The target, an MGMT family protein from Vibrionaceae: MKWNQLLDLLKSSLPLGSITTYGELSDHLFGHREGGQSVRSMLQAAVDSDFTNSRFTNRVIYTNGKVADVNGQIYQLEAEGIEIKDNRVDLSKVKLVTF

The starting binder, a 121-residue nanobody: QVQLVESGGALVQPGGSLRLSCAASGFTVRGASMRWYRQAPGKEREWVAGIPRGTDFTSYEDSVKGRFTISRDDARNTVYLQMNSLKPEDTAVYYCAKKVQIGYGDSYHYWGQGTQVTVSS

Here is the predicted structure of the unmutated complex.
């Protein structure tokens, strides 16, 4: 799976103020939840190609709500109205997109 | 009540084509994450293809890419698996599934009863 196709999925499925997780994307792309590292690598490749892609990749967080805080992620999510405390999003309070 | 009924399984020759159908009731397929799995004798059930809710961004297991296509027909509330260039290793019971999200990183599936596909000369 090339990162272009993954980025297109994010653009079409994740509006401002919504999030998804590495586990949800792995489950969709590979049929299991253990591929989070592969998902993360594809998202970083998109950002390495064009940093403005981070607007979409920053809406992907860890399944437990943890935020890695790379590529300006925390700043962006807070600006989008997502509350972050101790580098963690309360997944019960956000628009969580699943596939 | 969620129900999934697969049909279309048959005996076909290598290189042949087959289309499986999964008629759904109790929910709309457009609003659901729908998948095909298969299970060969003596093996674990394996994921084959998926189509997410609300979009046509489909995904496939590597061994079937370019040969199999998952699709849905919202008017008939039915999911399809078009299988082309069939090989003996595609022989399995094929199951339609609806993924149900119940928590963060946790889900389960509603399963159909399965339909047998046999590829042999």
């Amino acid at each position: 799976m090339k990162w272009n196709q993954l980025l297109d999925l994010l653009k079409s499925s994740l509006p401002l103020g919504s999030i998804t997780t590495y586990g949800e994307l792995s489950d969709h792309l590979f049929g299991h939840r253990e591929g989070g590292q592969s998902v993360r690598s594809m998202l970083q490749a998109a950002v390495d190609s064009d940093f403005t892609n981070s607007r979409f990749t920053n809406r992907v967080i860890y399944t437990n709500g943890k935020v890695a805080d790379v590529n300006g992620q925390i700043y962006q999510l807070e600006a989008e109205g997502i509350e972050i405390k101790d580098n963690r999003v309360d997944l019960s309070k956000v628009k969580l997109v699943t596939f | 009540q969620v129900q999934l009924v697969e049909s279309g399984g048959a005996l076909v020759q290598p290189g042949g084509s087959l289309r499986l159908s999964c008629a759904a009731s109790g929910f709309t397929v457009r609003g659901a994450s729908m998948r095909w799995y298969r299970q060969a004798p003596g093996k674990e059930r394996e994921w084959v293809a998926g189509i997410p809710r609300g979009t046509d961004f489909t995904s496939y297991e590597d061994s079937v890419k370019g040969r199999f296509t998952i699709s849905r027909d919202d008017a008939r509330n039915t999911v399809y698996l078009q299988m082309n260039s069939l090989k003996p290793e595609d022989t399995a019971v094929y199951y339609c599934a609806k993924k149900v999200q119940i928590g963060y990183g946790d889900s389960y599936h509603y399963w159909g009863q399965g339909t047998q596909v046999t590829v042999s000369s």

Numbering runs sequentially along each chain, with no antibody scheme. The site centres on the target helix carrying E24, D27, H28, L29 and F30, together with the target's C-terminal T98 and F99. Binder R35 and K99 meet the acidic residues, framework W47 lies across the end of the helix, CDR2 gathers around target H28, and CDR3 reaches toward target L91. All structures here are computed, and so is every gain, loss or tie in binding. Each variant is built on the best design so far and compared with it.

The S59Y variant is predicted to associate with the target far less readily than the starting design. In CDR2, S59 fits against target H28 and L29 and hydrogen-bonds to the H28 backbone. Tyrosine yields no reliable bound structure, probably because its ring cannot fit where a small hydroxyl approaches the backbone so closely.

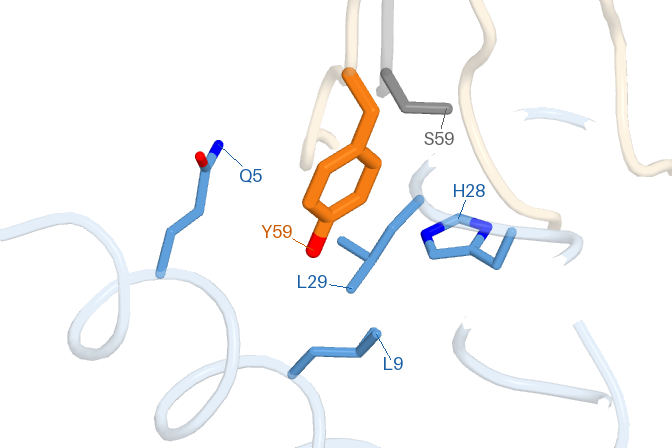
S59Y beside target Q5, L9, H28 and L29, with the old side chain gray, the new one orange and target residues blue. In every panel, a dashed line is a polar contact in that particular model; the discussion ignores those that don't recur across predictions.

The binder is next altered by P52S and R53K in CDR2, and its modelled grip loosens. Proline rests against target H28 and F99, which serine only grazes. K53 gains a hydrogen bond to target T98, but binder R35 and F57 lose bonds to the helix. Lost proline packing is a plausible cause, though the swaps aren't separated.

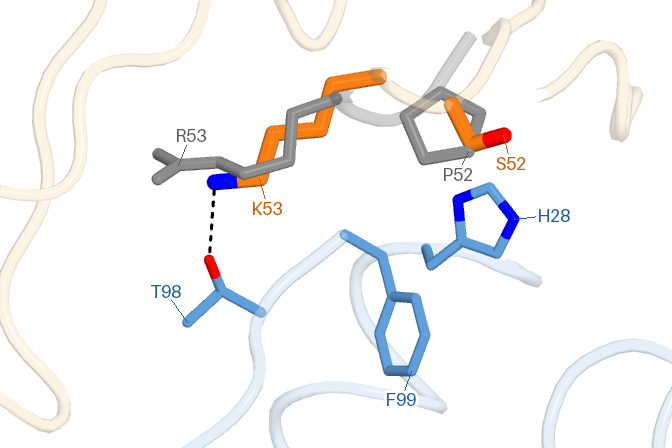
P52S and R53K with target H28, T98 and F99.

For K99E in CDR3, the predicted consequence is much worse binding. The lysine forms salt bridges with target E24 and D27, and with glutamate the complex can't be placed with confidence. Reversing the charge likely turns attraction into repulsion, despite target R33 nearby.

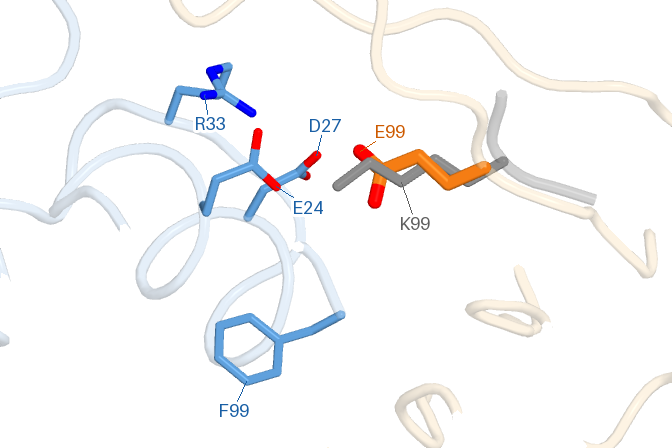
K99E with target E24, D27, R33 and F99.

One would expect the D56A variant to bind about as tightly as the starting design. Neither side chain at this CDR2 position keeps in contact with the target. Binder R53 picks up hydrogen bonds to target T98 without evident benefit, and the swap is not kept.

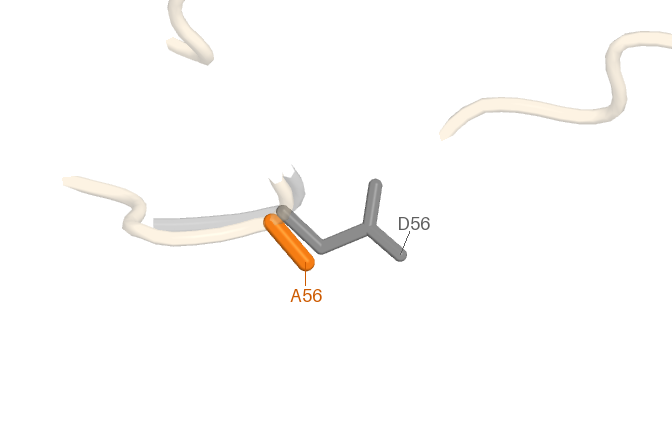
D56A, with no target residue close enough to draw.

In this model, R35E appears to leave the binder far worse at binding. R35, in CDR1, holds target D27 through a salt bridge, packing and a hydrogen bond to its backbone. Glutamate gives no dependable pose, again suggesting that this acidic patch repels a negative partner.

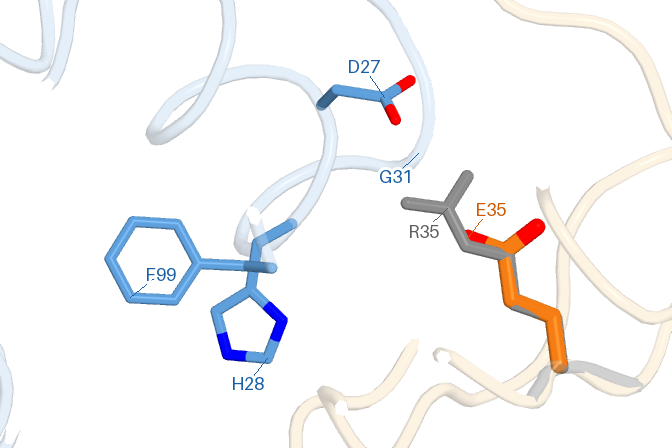
R35E laid onto the earlier design's pose, with target D27, H28, G31 and F99.

The Q101T variant is computed to associate more readily, and becomes the best design so far. Threonine keeps this CDR3 position's hydrogen bond to target E24 and its contact with T98, and adds packing against E24. The shorter, branched side chain may simply fit more snugly. Elsewhere, binder Y104 gains contact with target N64, while R35 loses its bond to the target D27 backbone.

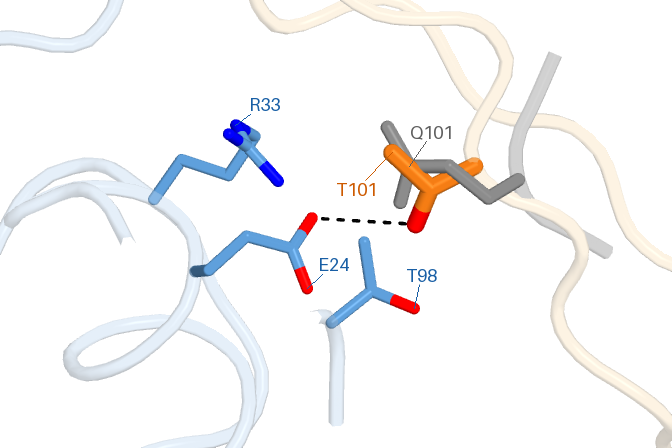
Q101T with target E24, R33 and T98.

With T101 carried forward, CDR3 is altered by K99R and Y104R, and the predicted grip weakens. R99 retains the salt bridges to target E24 and D27 but no longer packs against D27. Y104 lies against target N64 and L91 and hydrogen-bonds to D90 and the L91 backbone, whereas R104 only brushes that area. Either swap could be responsible.

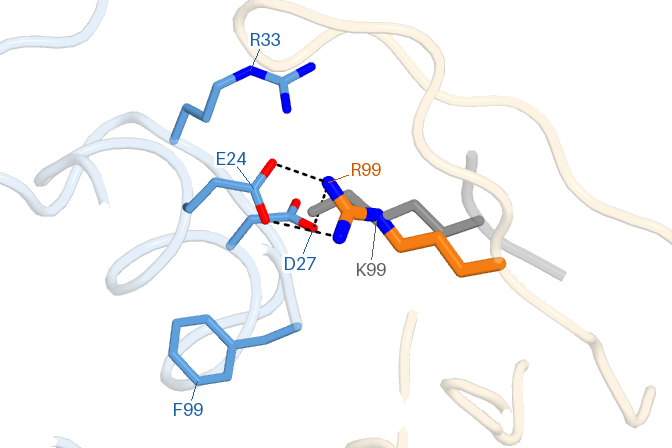
K99R with target E24, D27, R33 and F99.

With S107Y, also in CDR3, computed binding worsens. Serine has no lasting contact, while tyrosine hydrogen-bonds to target D27 and leans on D27 and R33. However, binder T101 lets go of target E24, and Y104 of target N64. Making room for the ring may disturb the rest of the loop.

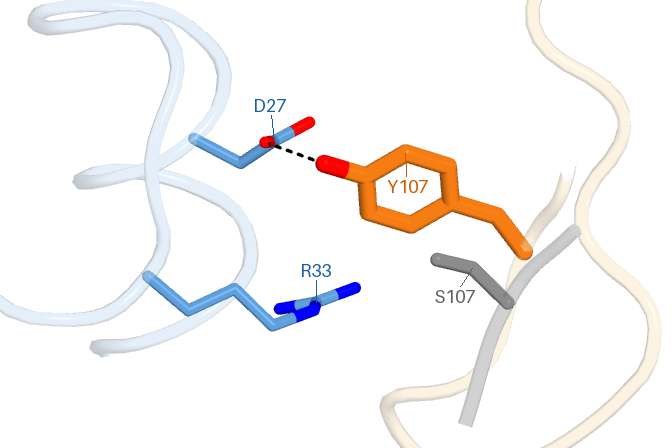
S107Y with target D27 and R33.

Y104R on its own would be expected to bind more weakly than the best design so far. The tyrosine's contacts with target N64, D90 and L91 give way to a glancing touch on T63. Binder T101 again loses target E24, although K99 gains a bond to the target F99 backbone. In this background, Y104R is enough to do harm without K99R.

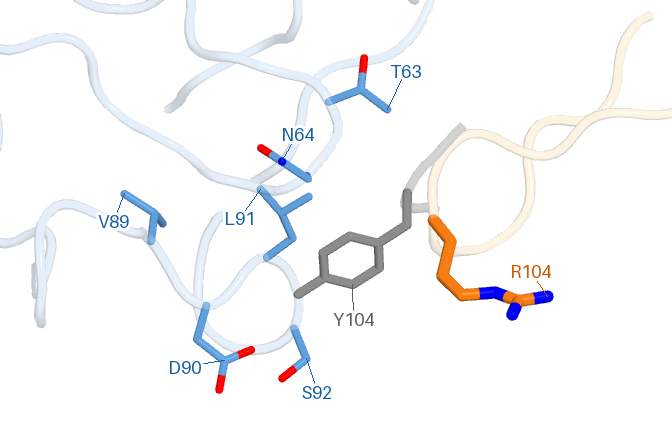
Y104R with target T63, N64, V89, D90, L91 and S92.

S33G in CDR1 and T58V in CDR2 together appear to make a poorer binder in the model. Glycine lacks the hydroxyl that bonds binder S33 to the target F99 backbone. Valine offers only a faint contact with target H28, where threonine has no steady one. The missing hydrogen bond is a reasonable suspect, but neither swap is tested alone.

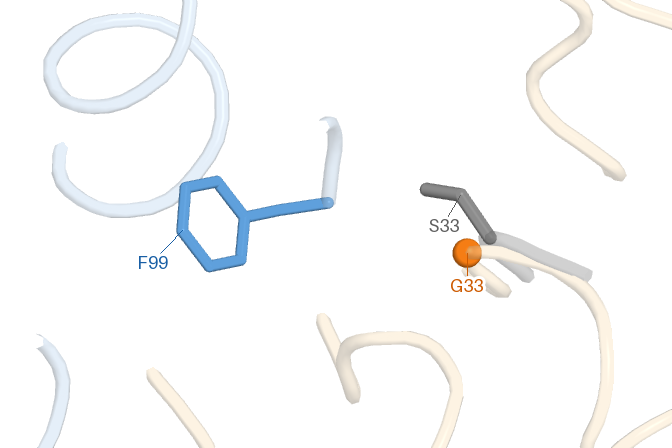
S33G with target F99.

The R53M variant is predicted to associate about as readily as the best design so far. Arginine's hydrogen bond to target T98 becomes a marginal methionine contact, and binder S59 stops packing against target L29. That hydrogen bond seems dispensable, but with nothing gained, R53 stays.

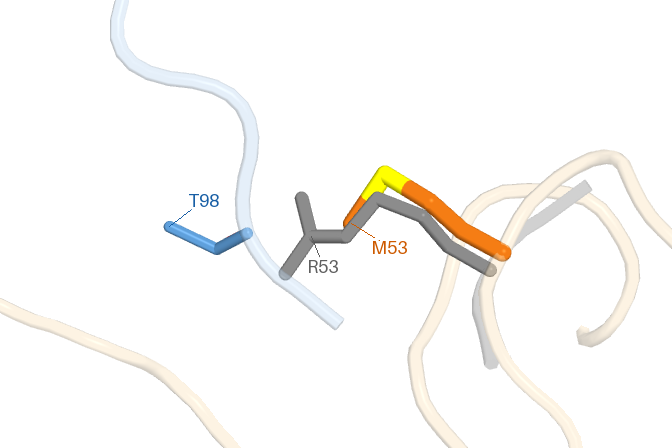
R53M with target T98.

Altering CDR2 by P52Y loosens the modelled grip drastically. Proline sits against both target H28 and F99, and tyrosine produces no trustworthy complex. The space by those two rings probably has no room for a third.

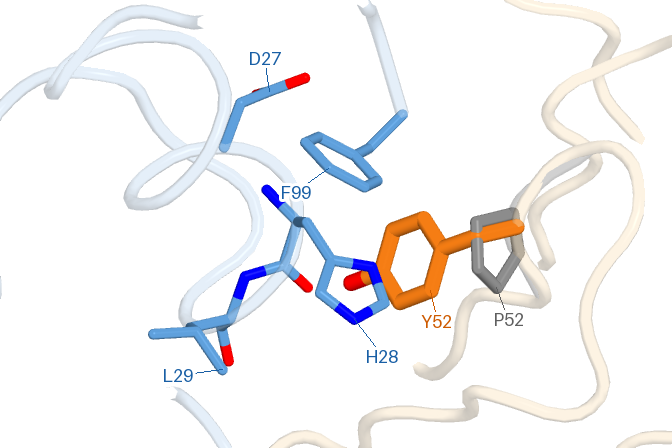
P52Y laid onto the earlier design's pose, with target D27, H28, L29 and F99.

For F57N in CDR2, predicted binding improves, and the swap is kept. Phenylalanine touches target L9 and bonds through its own backbone to H28. Asparagine preserves both, packs against target Q5, and adds hydrogen bonds to H28 and to the side chain and backbone of Q5. An amide can both donate and accept, which likely suits these polar neighbours. Binder R35, T58 and K99 also gain hydrogen bonds. T101 loses target E24 here too, so that loss alone needn't spoil a variant.

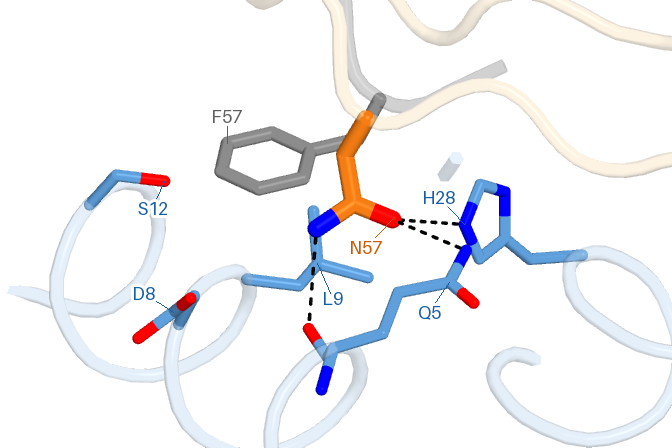
F57N with target Q5, D8, L9, S12 and H28.

On the design carrying N57 and T101, one would expect Y104R with Y108K to bind more tightly, and both CDR3 swaps go forward. Y104 by now contacts only target L91, whereas R104 lies along T63, N64 and L91 and hydrogen-bonds to the N64 backbone. Binder T101 regains target E24 and bonds to target R33. Position 108 has no steady contact before or after. Since Y104R alone hurt earlier, the difference could come from K108, the N57 background or both.

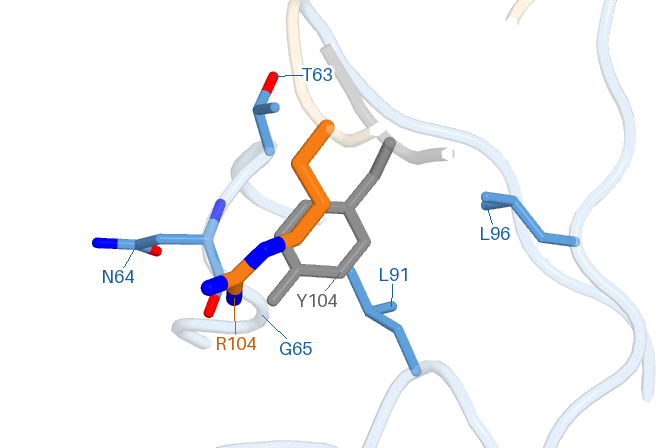
Y104R with target T63, N64, G65, L91 and L96.

In this model, P52A with N57F leaves the binder far worse at binding. Alanine reaches target F99 but not H28, and phenylalanine keeps only the contact with target L9. The hydrogen bonds from binder 57 to target Q5 and H28 disappear, along with neighbouring ones from T58 and S59. Losing that network probably matters, though P52A may share the blame.

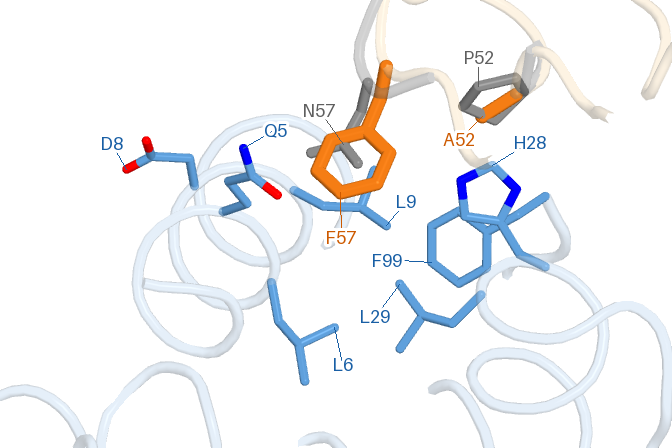
N57F and P52A with target residues including Q5, L9, H28 and F99.

The P52Y variant, now made on the updated design, is predicted to associate far less readily. Once more, proline's packing against target H28 and F99 is exchanged for no credible pose. The swaps adopted in between apparently make no extra room here.

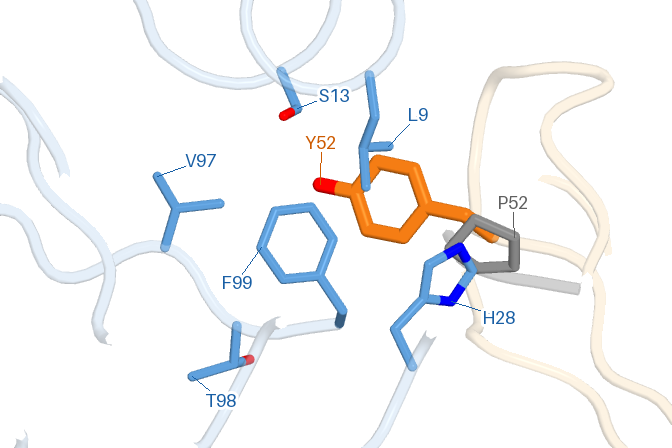
P52Y with target L9, S13, H28, V97, T98 and F99.

The binder is altered by S33T and N57R, and its computed grip loosens sharply. Threonine touches target F99 without serine's hydrogen bond. Arginine lies against target D8 and L9 and bonds to S12, but gives up Q5 and H28, and binder T58 and S59 lose bonds there too. The new contacts seem a poor trade, although the two swaps' effects can't be separated.

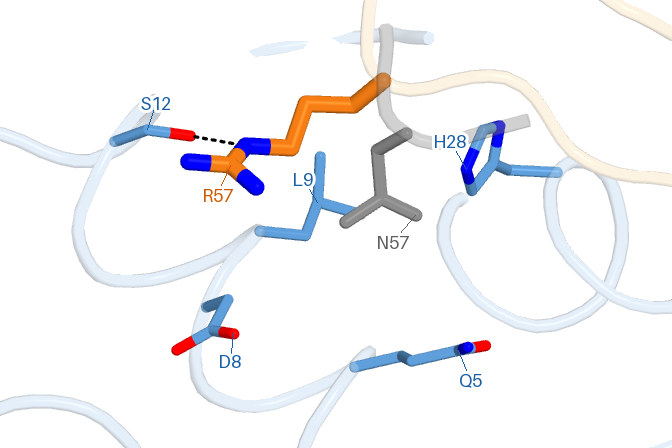
N57R with target Q5, D8, L9, S12 and H28.

With R104Y and D106R in CDR3, predicted binding holds about level, and neither is adopted. Tyrosine only skims target T63, giving up arginine's packing on T63, N64 and L91, while either residue at 106 hardly reaches target R33. The contacts don't explain the tie, which cautions against treating R104 as essential.

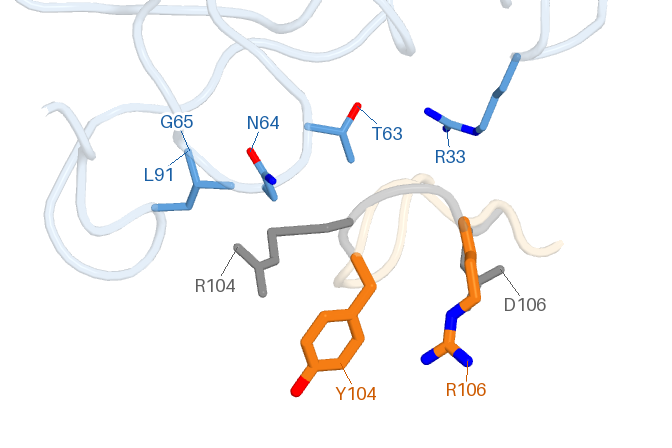
R104Y and D106R with target R33, T63, N64, G65 and L91.

One would expect H109F to bind about as tightly as the best design so far. Neither residue at this CDR3 position holds a contact with the target. Binder T101 loses its contacts with target E24 and R33 at no apparent cost, and H109 stays.

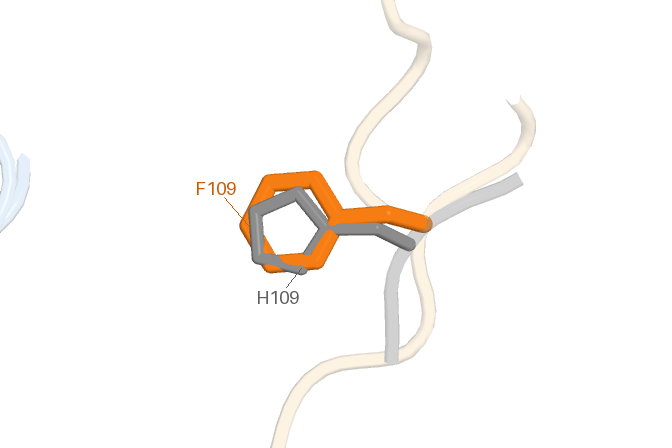
H109F, with no target residue close enough to draw.

The best design overall carries F57N, Q101T, Y104R and Y108K. It has a confidently modelled interface and is predicted to bind far better than the start: QVQLVESGGALVQPGGSLRLSCAASGFTVRGASMRWYRQAPGKEREWVAGIPRGTDNTSYEDSVKGRFTISRDDARNTVYLQMNSLKPEDTAVYYCAKKVTIGRGDSKHYWGQGTQVTVSS

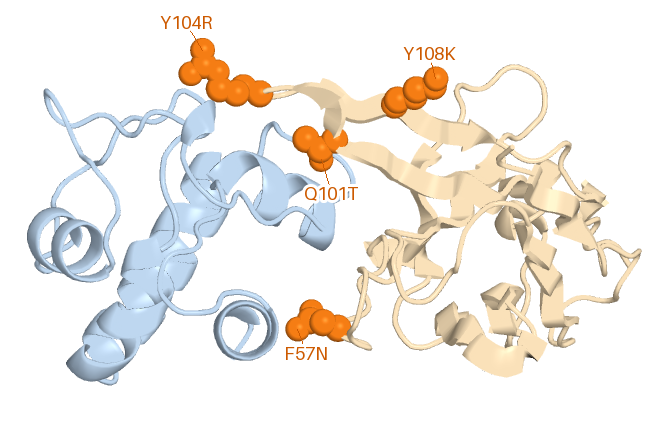
The whole final complex, with the target pale blue, the binder pale orange and the side chains that differ from the start as orange spheres.

For this target, the predictions favor positive charge at binder 35 and 99, facing the acidic patch of target E24 and D27. Around target Q5, H28 and F99 they favor compact side chains: proline at 52, serine at 59, asparagine at 57 and probably serine at 33, which is only ever changed alongside another residue. Binder W47 covers target L29, F30 and G31, but no swap tests it. In CDR3, threonine is preferred to glutamine at 101, while the choice of arginine or tyrosine at 104 depends on the surrounding sequence. Binder 53, 56 and 109 tolerate the single swaps tried.

The predictions argue against acidic residues at binder 35 or 99, bulky rings at 52, 59 or 107, and changes that trade the hydrogen bonds around target Q5 and H28 for contacts elsewhere.